Side-chain changes in a nanobody designed against an EthD domain-containing protein

The starting design was a 120-residue nanobody, modelled against a mostly helical surface of an EthD domain-containing protein from Agaricomycetes.

Target sequence: MAIRVTLLLKRKPGMTRAQFNEYWGTHHARIFTGLKAVRANLVRYNQFHILPEESNCLANVGWRAAPYDGAADFFVEKLEDLLSLFGGEEYQKAAVPDEVQFLDRGSVEVLVGRDQVKYSKETP

Starting nanobody: QVQLVESGGGMVQPGGSLRLSCAASGFTFSSSWVSWVRRAPGKGPEWVSSIIGIDGVILYADSVKGRFTISRDNAKNTLYLQMNSLKPEDTALYYCAKQDIFFDPEDWDWGQGTQVTVSS

In silico complex, binder last:
């Protein structure tokens, strides 16, 4: 069962959410998933794009919406695989300069866990 | 208060060997991300090798794989770089660094560097 590492993300100051979602979801995703180290180390990569209107709907009825713009999910067999990816030259040279364009890198927070599916509604 | 002090540089002929040391203090050495980075004359910094975290994940740049070996002694708070089969291209000022994935290199903690010269 894979370990999920989730990075909680805030957009670069001065960027709109639409600009962040487009850059992260298309430009950055292309760069990142094109890395050989990603294919060597990740079981799965997922981007969670926060929906601000839906978040506000829940906030208006008393839920506390967390102050992030998105989350990146990295699924690995071992934590060492994730460290090999992030510590490697390919990520450092290709991905990090691109992250500076859209991400507030200093505010990133991490969650480490496993998914436990308790219900799923399958559809054809 | 983080301090990193490199030593072990010198002049050596091609094919020779050197062992660099980096004495570390002011942080939890055994669980940190520590690296060797070199700067050749007229060139920008080039990452060489890292040991990452308590489990000691080891990574090398392609240009040094099979010739250089990074290691650490956590009891002595010392990082090492064994450099074998040295080439003139390895001539550089070698830095020890305490790295962080989310900070720019200028915000990392750096040592002063130790010079390695590979020449006939």
């Amino acid at each position: 069962m894979a370990i999920r590492v989730t990075l909680l993300l805030k957009r670069k100051p001065g960027m709109t959410r639409a600009q962040f979602n487009e850059y992260w979801g298309t430009h950055h995703a292309r760069i990142f998933t094109g890395l050989k180290a990603v294919r060597a180390n990740l079981v799965r990569y997922n981007q969670f794009h926060i929906l601000p209107e839906e978040s506000n709907c829940l906030a208006n009825v008393g839920w506390r919406a967390a102050p992030y713009d998105g989350a990146a999910d990295f699924f690995v067999e071992k934590l060492e695989d994730l460290l090999s990816l992030f510590g490697g030259e390919e990520y450092q040279k290709a991905a990090v300069p691109d992250e500076v364009q859209f991400l507030d890198r200093g505010s990133v927070e991490v969650l480490v866990g496993r998914d436990q599916v308790k219900y799923s509604k399958e559809t054809p | 208060q983080v301090q990193l002090v490199e030593s072990g540089g010198g002049m050596v002929q091609p094919g020779g060997s050197l062992r660099l040391s980096c004495a570390a203090s002011g942080f939890t050495f055994s669980s940190s991300w520590v690296s060797w980075v070199r700067r050749a004359p007229g060139k920008g910094p080039e990452w060489v090798s890292s040991i990452i975290g308590i489990d000691g994940v080891i990574l090398y740049a392609d240009s040094v794989k099979g010739r250089f070996t990074i290691s650490r002694d956590n009891a002595k708070n010392t990082l090492y770089l064994q450099m074998n089969s040295l080439k003139p291209e390895d001539t550089a000022l070698y830095y020890c660094a305490k790295q962080d994935i989310f900070f720019d290199p200028e915000d990392w903690d750096w040592g002063q560097g130790t010079q390695v010269t590979v020449s006939s």

With each chain numbered sequentially, rather than by an antibody scheme, the binder's CDR2 residues Ile52, Val57 and Leu59 lay along the target helix bearing Glu80, Leu83, Ser84 and Gly87. Trp33 in CDR1 also met target Gly87, and framework Trp47 met target Glu89. In CDR3, Ile101 rested against target Phe86, and Phe102 against target Arg105 and Val108. All structures and effects on binding described here were computed predictions, not measurements. Each round made one mutation in the parent sequence, the best design up to that point.

In round 1, the predicted binding outcome for p.Asp55Phe in CDR2 was a gain over the parent sequence. The aspartate had held a negative charge near target Glu80, whereas phenylalanine lay against target Leu79 and Glu80, and binder Val57 now reached target Ser84. Relief of charge repulsion probably helped, and the mutation was carried forward.

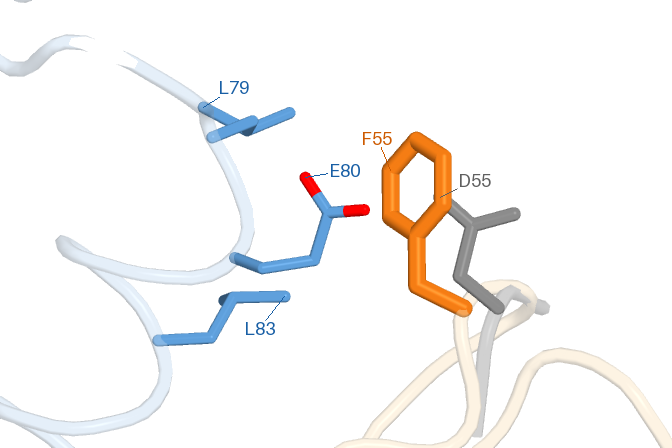
The p.Asp55Phe site, with the old side chain gray, the new one orange, and target Leu79, Glu80 and Leu83 blue. Dashes in these pictures mark polar contacts in a single prediction; the description keeps to bonds found in a majority of the models.

In round 2, the p.Leu59Ile variant was predicted to bind far less tightly than the parent sequence. This CDR2 leucine had covered target Ser84 and Gly87. With isoleucine, the binder could not be placed reliably, leaving no contacts to interpret. Leucine stayed.

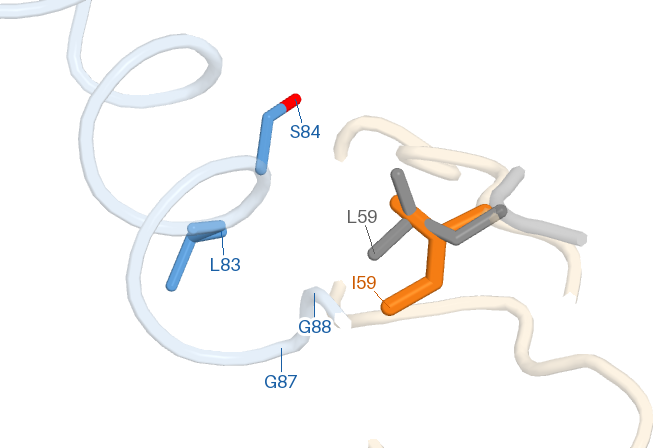
Binder p.Leu59Ile with target Leu83, Ser84, Gly87 and Gly88.

Compared with the parent sequence, round 3's p.Val57Ile in CDR2 showed essentially no change in predicted affinity. Both side chains touched target Glu80, Leu83 and Ser84, so the extra carbon seemed to fit without adding anything useful. Valine was retained.

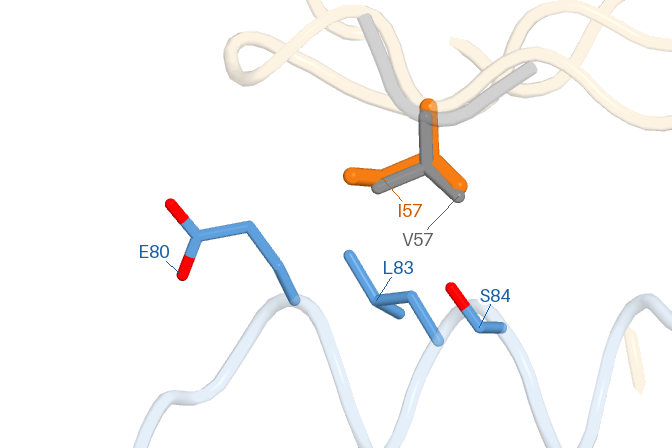
Binder p.Val57Ile beside target Glu80, Leu83 and Ser84.

Round 4 brought p.Asp100Tyr in CDR3, and the computed outcome was a gain in binding. Neither residue kept steady contact with the target. Elsewhere, binder Asp62 gained a backbone hydrogen bond to target Glu89, and binder Phe102 reached target Leu7. The benefit may have been indirect, through the way the loop settled. Tyr100 joined the parent sequence.

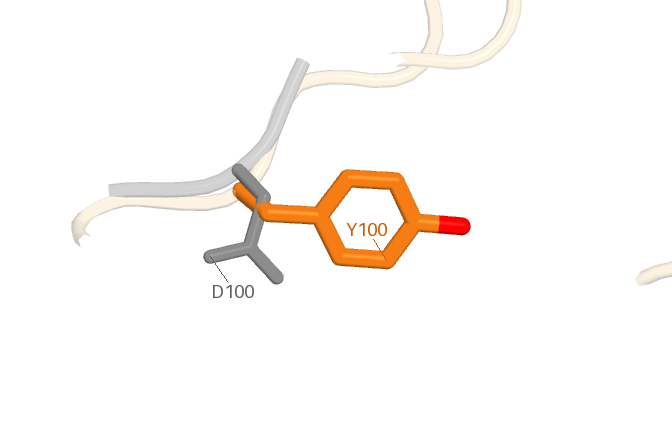
Binder p.Asp100Tyr, with no target residue near enough to be drawn.

Round 5 tried p.Leu59Ile on the updated parent sequence, and the modelled complex bound less tightly. Isoleucine kept leucine's contacts with target Ser84 and Gly87 and added Gly88, so the contacts alone did not explain the loss. Branching closer to the backbone may have suited this surface less well. Leucine again stayed.

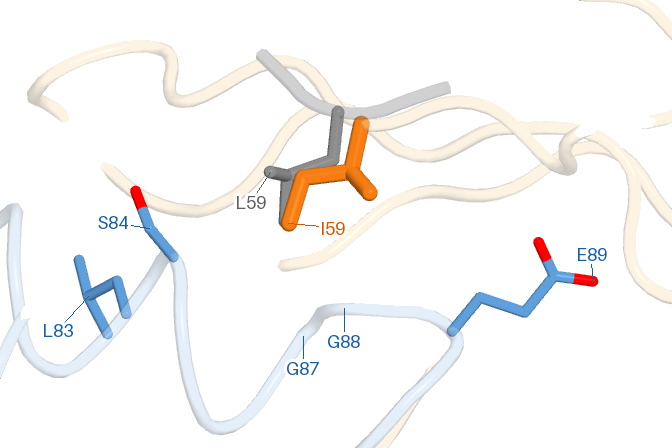
Binder p.Leu59Ile with target Leu83, Ser84, Gly87, Gly88 and Glu89.

In round 6, the binder carrying p.Trp33Tyr in CDR1 lost predicted affinity and was set aside. Tryptophan had rested on target Gly87, while tyrosine only grazed target Phe86, Gly87 and Gln92. Glycine leaves the helix backbone exposed, and a broad double ring probably covered it better than a single ring.

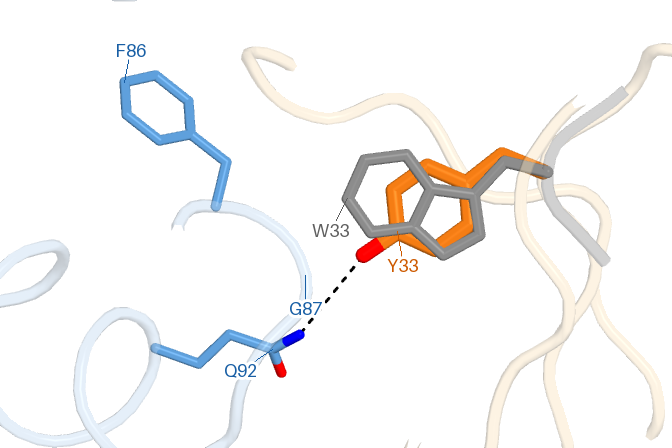
Binder p.Trp33Tyr near target Phe86, Gly87 and Gln92.

The predicted outcome of round 7, p.Ile52His in CDR2, was a large loss of binding. Isoleucine had made a hydrophobic contact with target Leu83, and the histidine variant had no dependable bound arrangement. A polar ring was plausibly a poor partner for that leucine, so isoleucine remained.

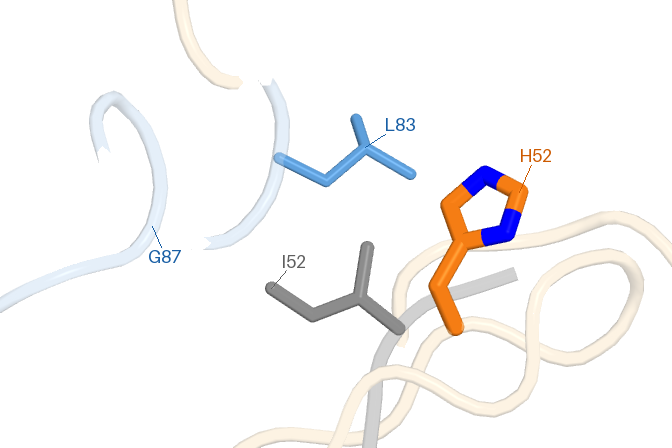
Binder p.Ile52His with target Leu83 and Gly87.

In round 8, the CDR3 variant p.Phe102Met was expected to bind less tightly than the parent sequence. Phenylalanine had touched target Leu7, Arg105 and Val108, and methionine kept only the last two. A flexible chain apparently filled this space less completely than the ring, and the mutation was dropped.

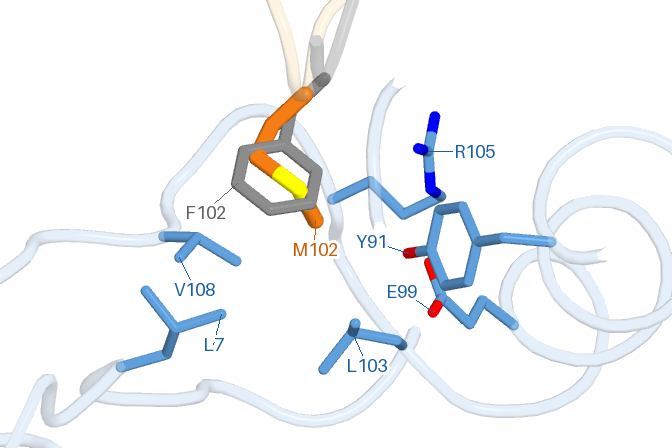
Binder p.Phe102Met among target Leu7, Tyr91, Glu99, Leu103, Arg105 and Val108.

Against the parent sequence, round 9's p.Val57Ala showed a large loss of computed affinity. Valine had nestled against target Glu80, Leu83 and Ser84, but alanine merely brushed Glu80 and Ser84. Since isoleucine had been tolerated, the position seemed to need at least valine's bulk to reach the helix. Valine was kept.

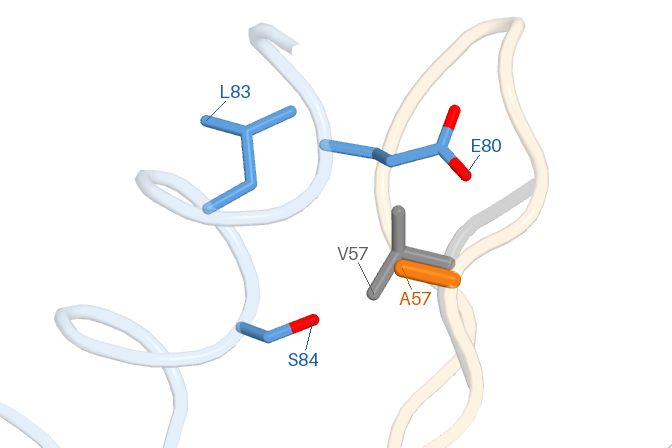
Binder p.Val57Ala beside target Glu80, Leu83 and Ser84.

For p.Trp33Leu in round 10, the predicted result was a large loss of binding. Leucine gave up tryptophan's contact with target Gly87 and found no stable replacement. Hydrophobic character without a broad, flat face appeared insufficient, and tryptophan stayed.

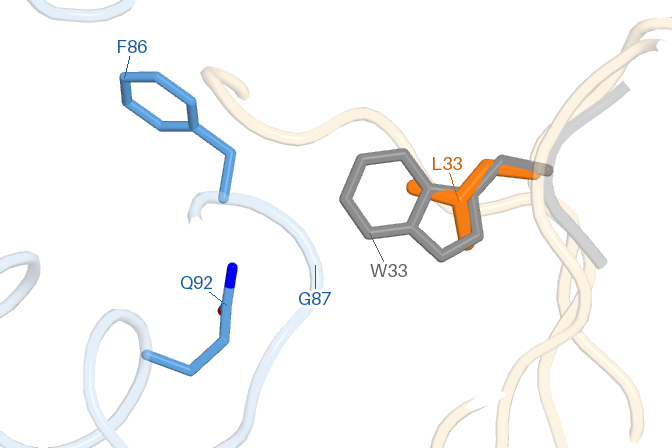
Binder p.Trp33Leu near target Phe86, Gly87 and Gln92.

In round 11, the p.Phe102Val variant was modelled as binding far less tightly and was discarded. Where phenylalanine had sat against target Leu7, Arg105 and Val108, valine only skimmed Arg105, Gly106 and Val108. It was probably too short to fill the site.

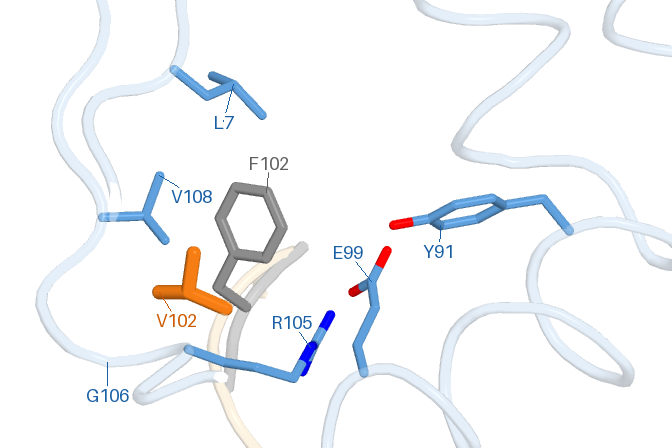
Binder p.Phe102Val among target Leu7, Tyr91, Glu99, Arg105, Gly106 and Val108.

The round 12 binder, carrying p.Phe102Leu, showed lower predicted affinity than the parent sequence. Of the ring's target partners, leucine held on to Val108 alone. Its extra length may explain why it fared less badly than valine, but it too was left behind.

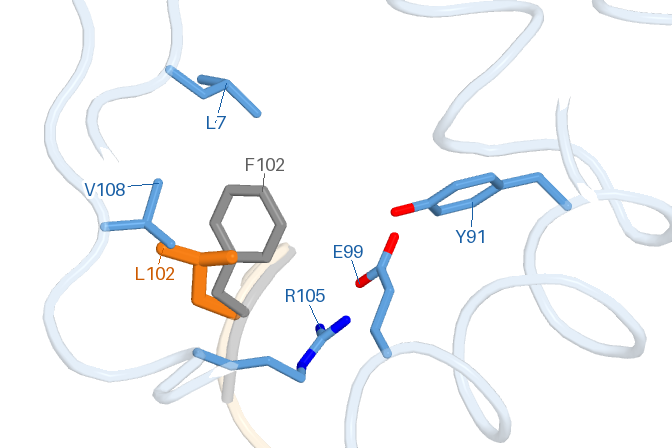
Binder p.Phe102Leu among target Leu7, Tyr91, Glu99, Arg105 and Val108.

Round 13 tested p.Phe102Gln, and the computed binding outcome was a loss. Glutamine formed hydrogen bonds to the backbone of target Arg105 and Val108, replacing the ring's packing against those residues and Leu7. Such bonds come at the cost of bonds to water, and they apparently did not make up the difference. Phenylalanine remained.

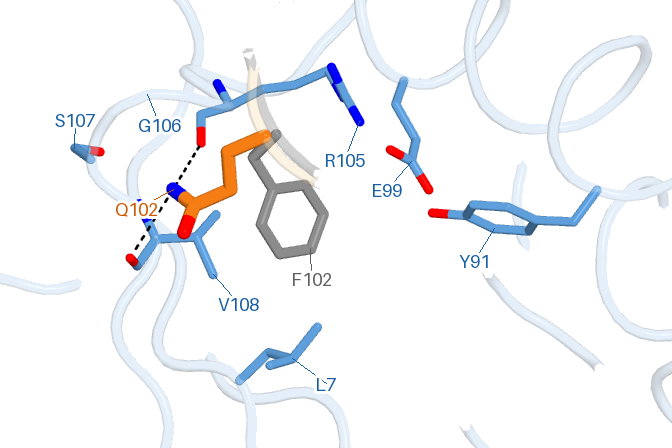
Binder p.Phe102Gln with target residues including Leu7, Arg105, Gly106, Ser107 and Val108.

In round 14, the p.Leu59Asp variant was predicted to bind far less tightly and was not kept. Aspartate traded leucine's contacts with target Ser84 and Gly87 for a hydrogen bond to the backbone of target Glu89, while binder Ile52 picked up target Gly87. Losing nonpolar cover and placing a negative charge near a glutamate probably outweighed both additions.

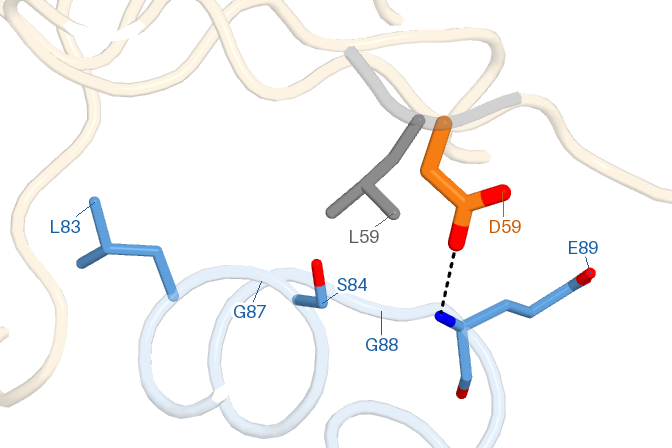
Binder p.Leu59Asp with target Leu83, Ser84, Gly87, Gly88 and Glu89.

Relative to the parent sequence, round 15's p.Phe103Gln in CDR3 showed a gain in predicted affinity. Old and new side chains alike made only glancing contact with target Arg105. Binder Trp47 gained contact with target Gln92, while binder Ile101 lost its backbone hydrogen bond to target Arg105. A small shift in seating was possible, though the contacts gave no clear explanation. Gln103 was carried forward.

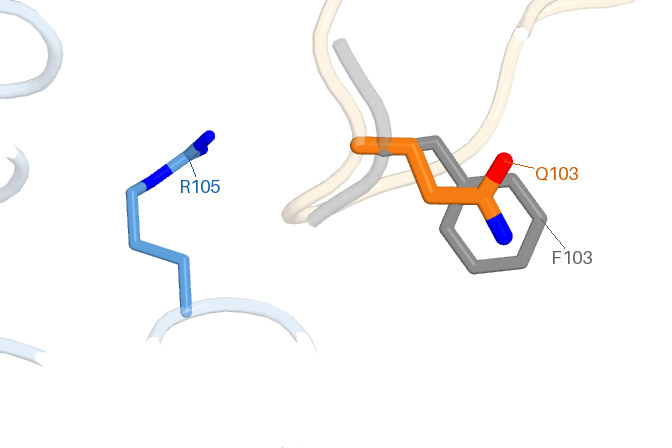
Binder p.Phe103Gln beside target Arg105.

Round 16 returned to p.Trp33Tyr on this new parent sequence, and the predicted outcome was a large loss of binding. As before, tryptophan's seat on target Gly87 gave way to faint contacts with target Phe86, Gly87 and Gln92. These did not explain the larger penalty, but the direction held in both backgrounds. Tryptophan stayed.

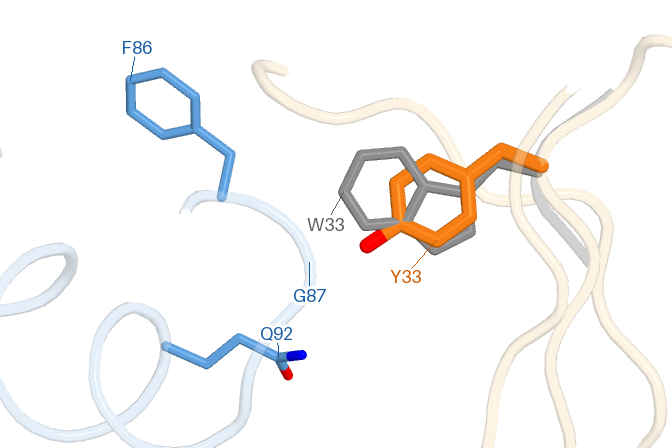
Binder p.Trp33Tyr with target Phe86, Gly87 and Gln92.

In round 17, the p.Phe55Ser variant was expected to bind about as tightly as the parent sequence, which kept its phenylalanine. Serine still touched target Glu80 but no longer reached Leu79. This suggested that the gain in round 1 owed more to removing the negative charge than to adding a ring.

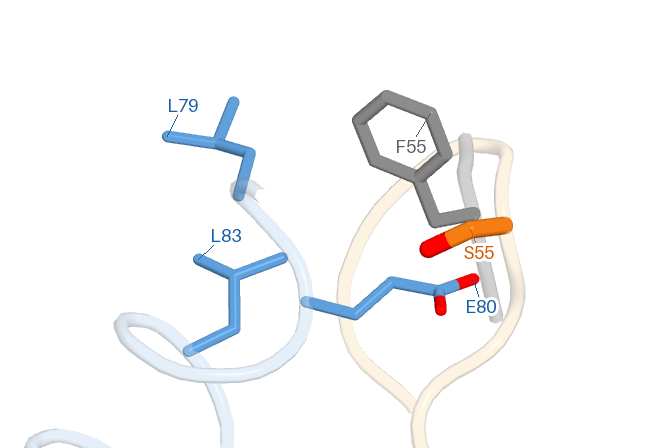
Binder p.Phe55Ser beside target Leu79, Glu80 and Leu83.

In round 18, the binder carrying p.Gln99Gly in CDR3 showed a loss of modelled affinity. Glutamine's light touch on target Gln92 disappeared, although binder Ile101 regained its backbone hydrogen bond to target Arg105. Glycine may have made the loop too flexible, and glutamine was retained.

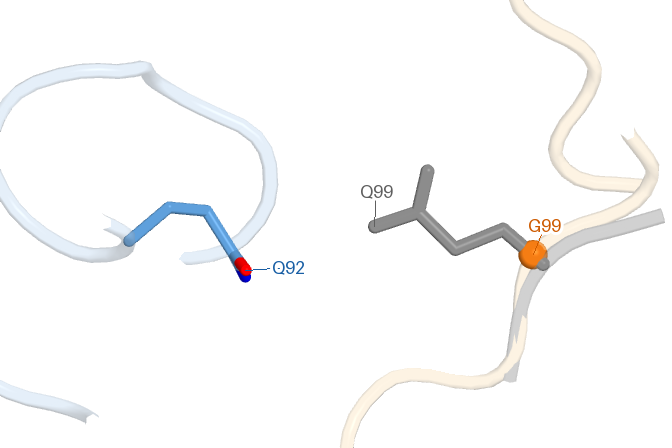
Binder p.Gln99Gly near target Gln92.

The best design overall was therefore the one from round 15, combining p.Asp55Phe, p.Asp100Tyr and p.Phe103Gln. Its predicted binding was far better than that of the starting design, and its interface was modelled with confidence.

Final nanobody: QVQLVESGGGMVQPGGSLRLSCAASGFTFSSSWVSWVRRAPGKGPEWVSSIIGIFGVILYADSVKGRFTISRDNAKNTLYLQMNSLKPEDTALYYCAKQYIFQDPEDWDWGQGTQVTVSS

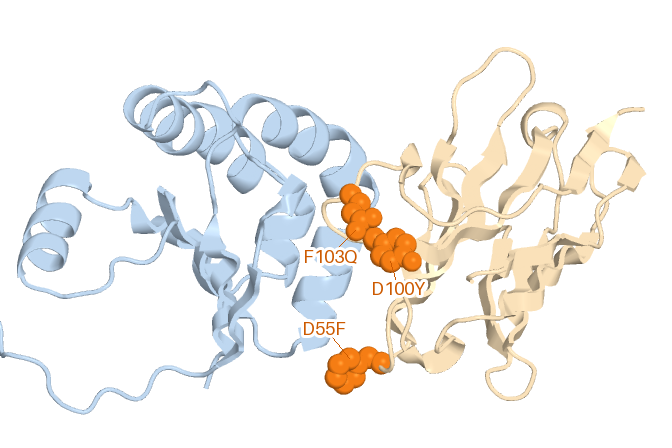
The whole final complex, with the target pale blue, the binder pale orange and the side chains that differ from the start as orange spheres.

Taken together, the predictions favored a binder that covered the target's Leu79 to Gly87 stretch with well-fitted nonpolar side chains: tryptophan at 33, isoleucine at 52, valine or isoleucine at 57, and leucine at 59. They also favored phenylalanine at 102, which in the final model touched target Leu7, Phe86, Arg105 and Val108. Binder Trp47, Asp62 and Ile101 made further contacts but were never varied. At the margins, tyrosine at binder position 100 and glutamine at 103 were preferred, probably for indirect reasons, and position 55 accepted either phenylalanine or serine.

The predictions disfavored aspartate at binder positions 55 and 59, near the target's glutamates, along with smaller side chains at 33, 57 and 102, histidine at 52, isoleucine at 59 and glycine at 99. Where a mutation exchanged a side chain's nonpolar packing for hydrogen bonding to the target backbone, they favored keeping the packing.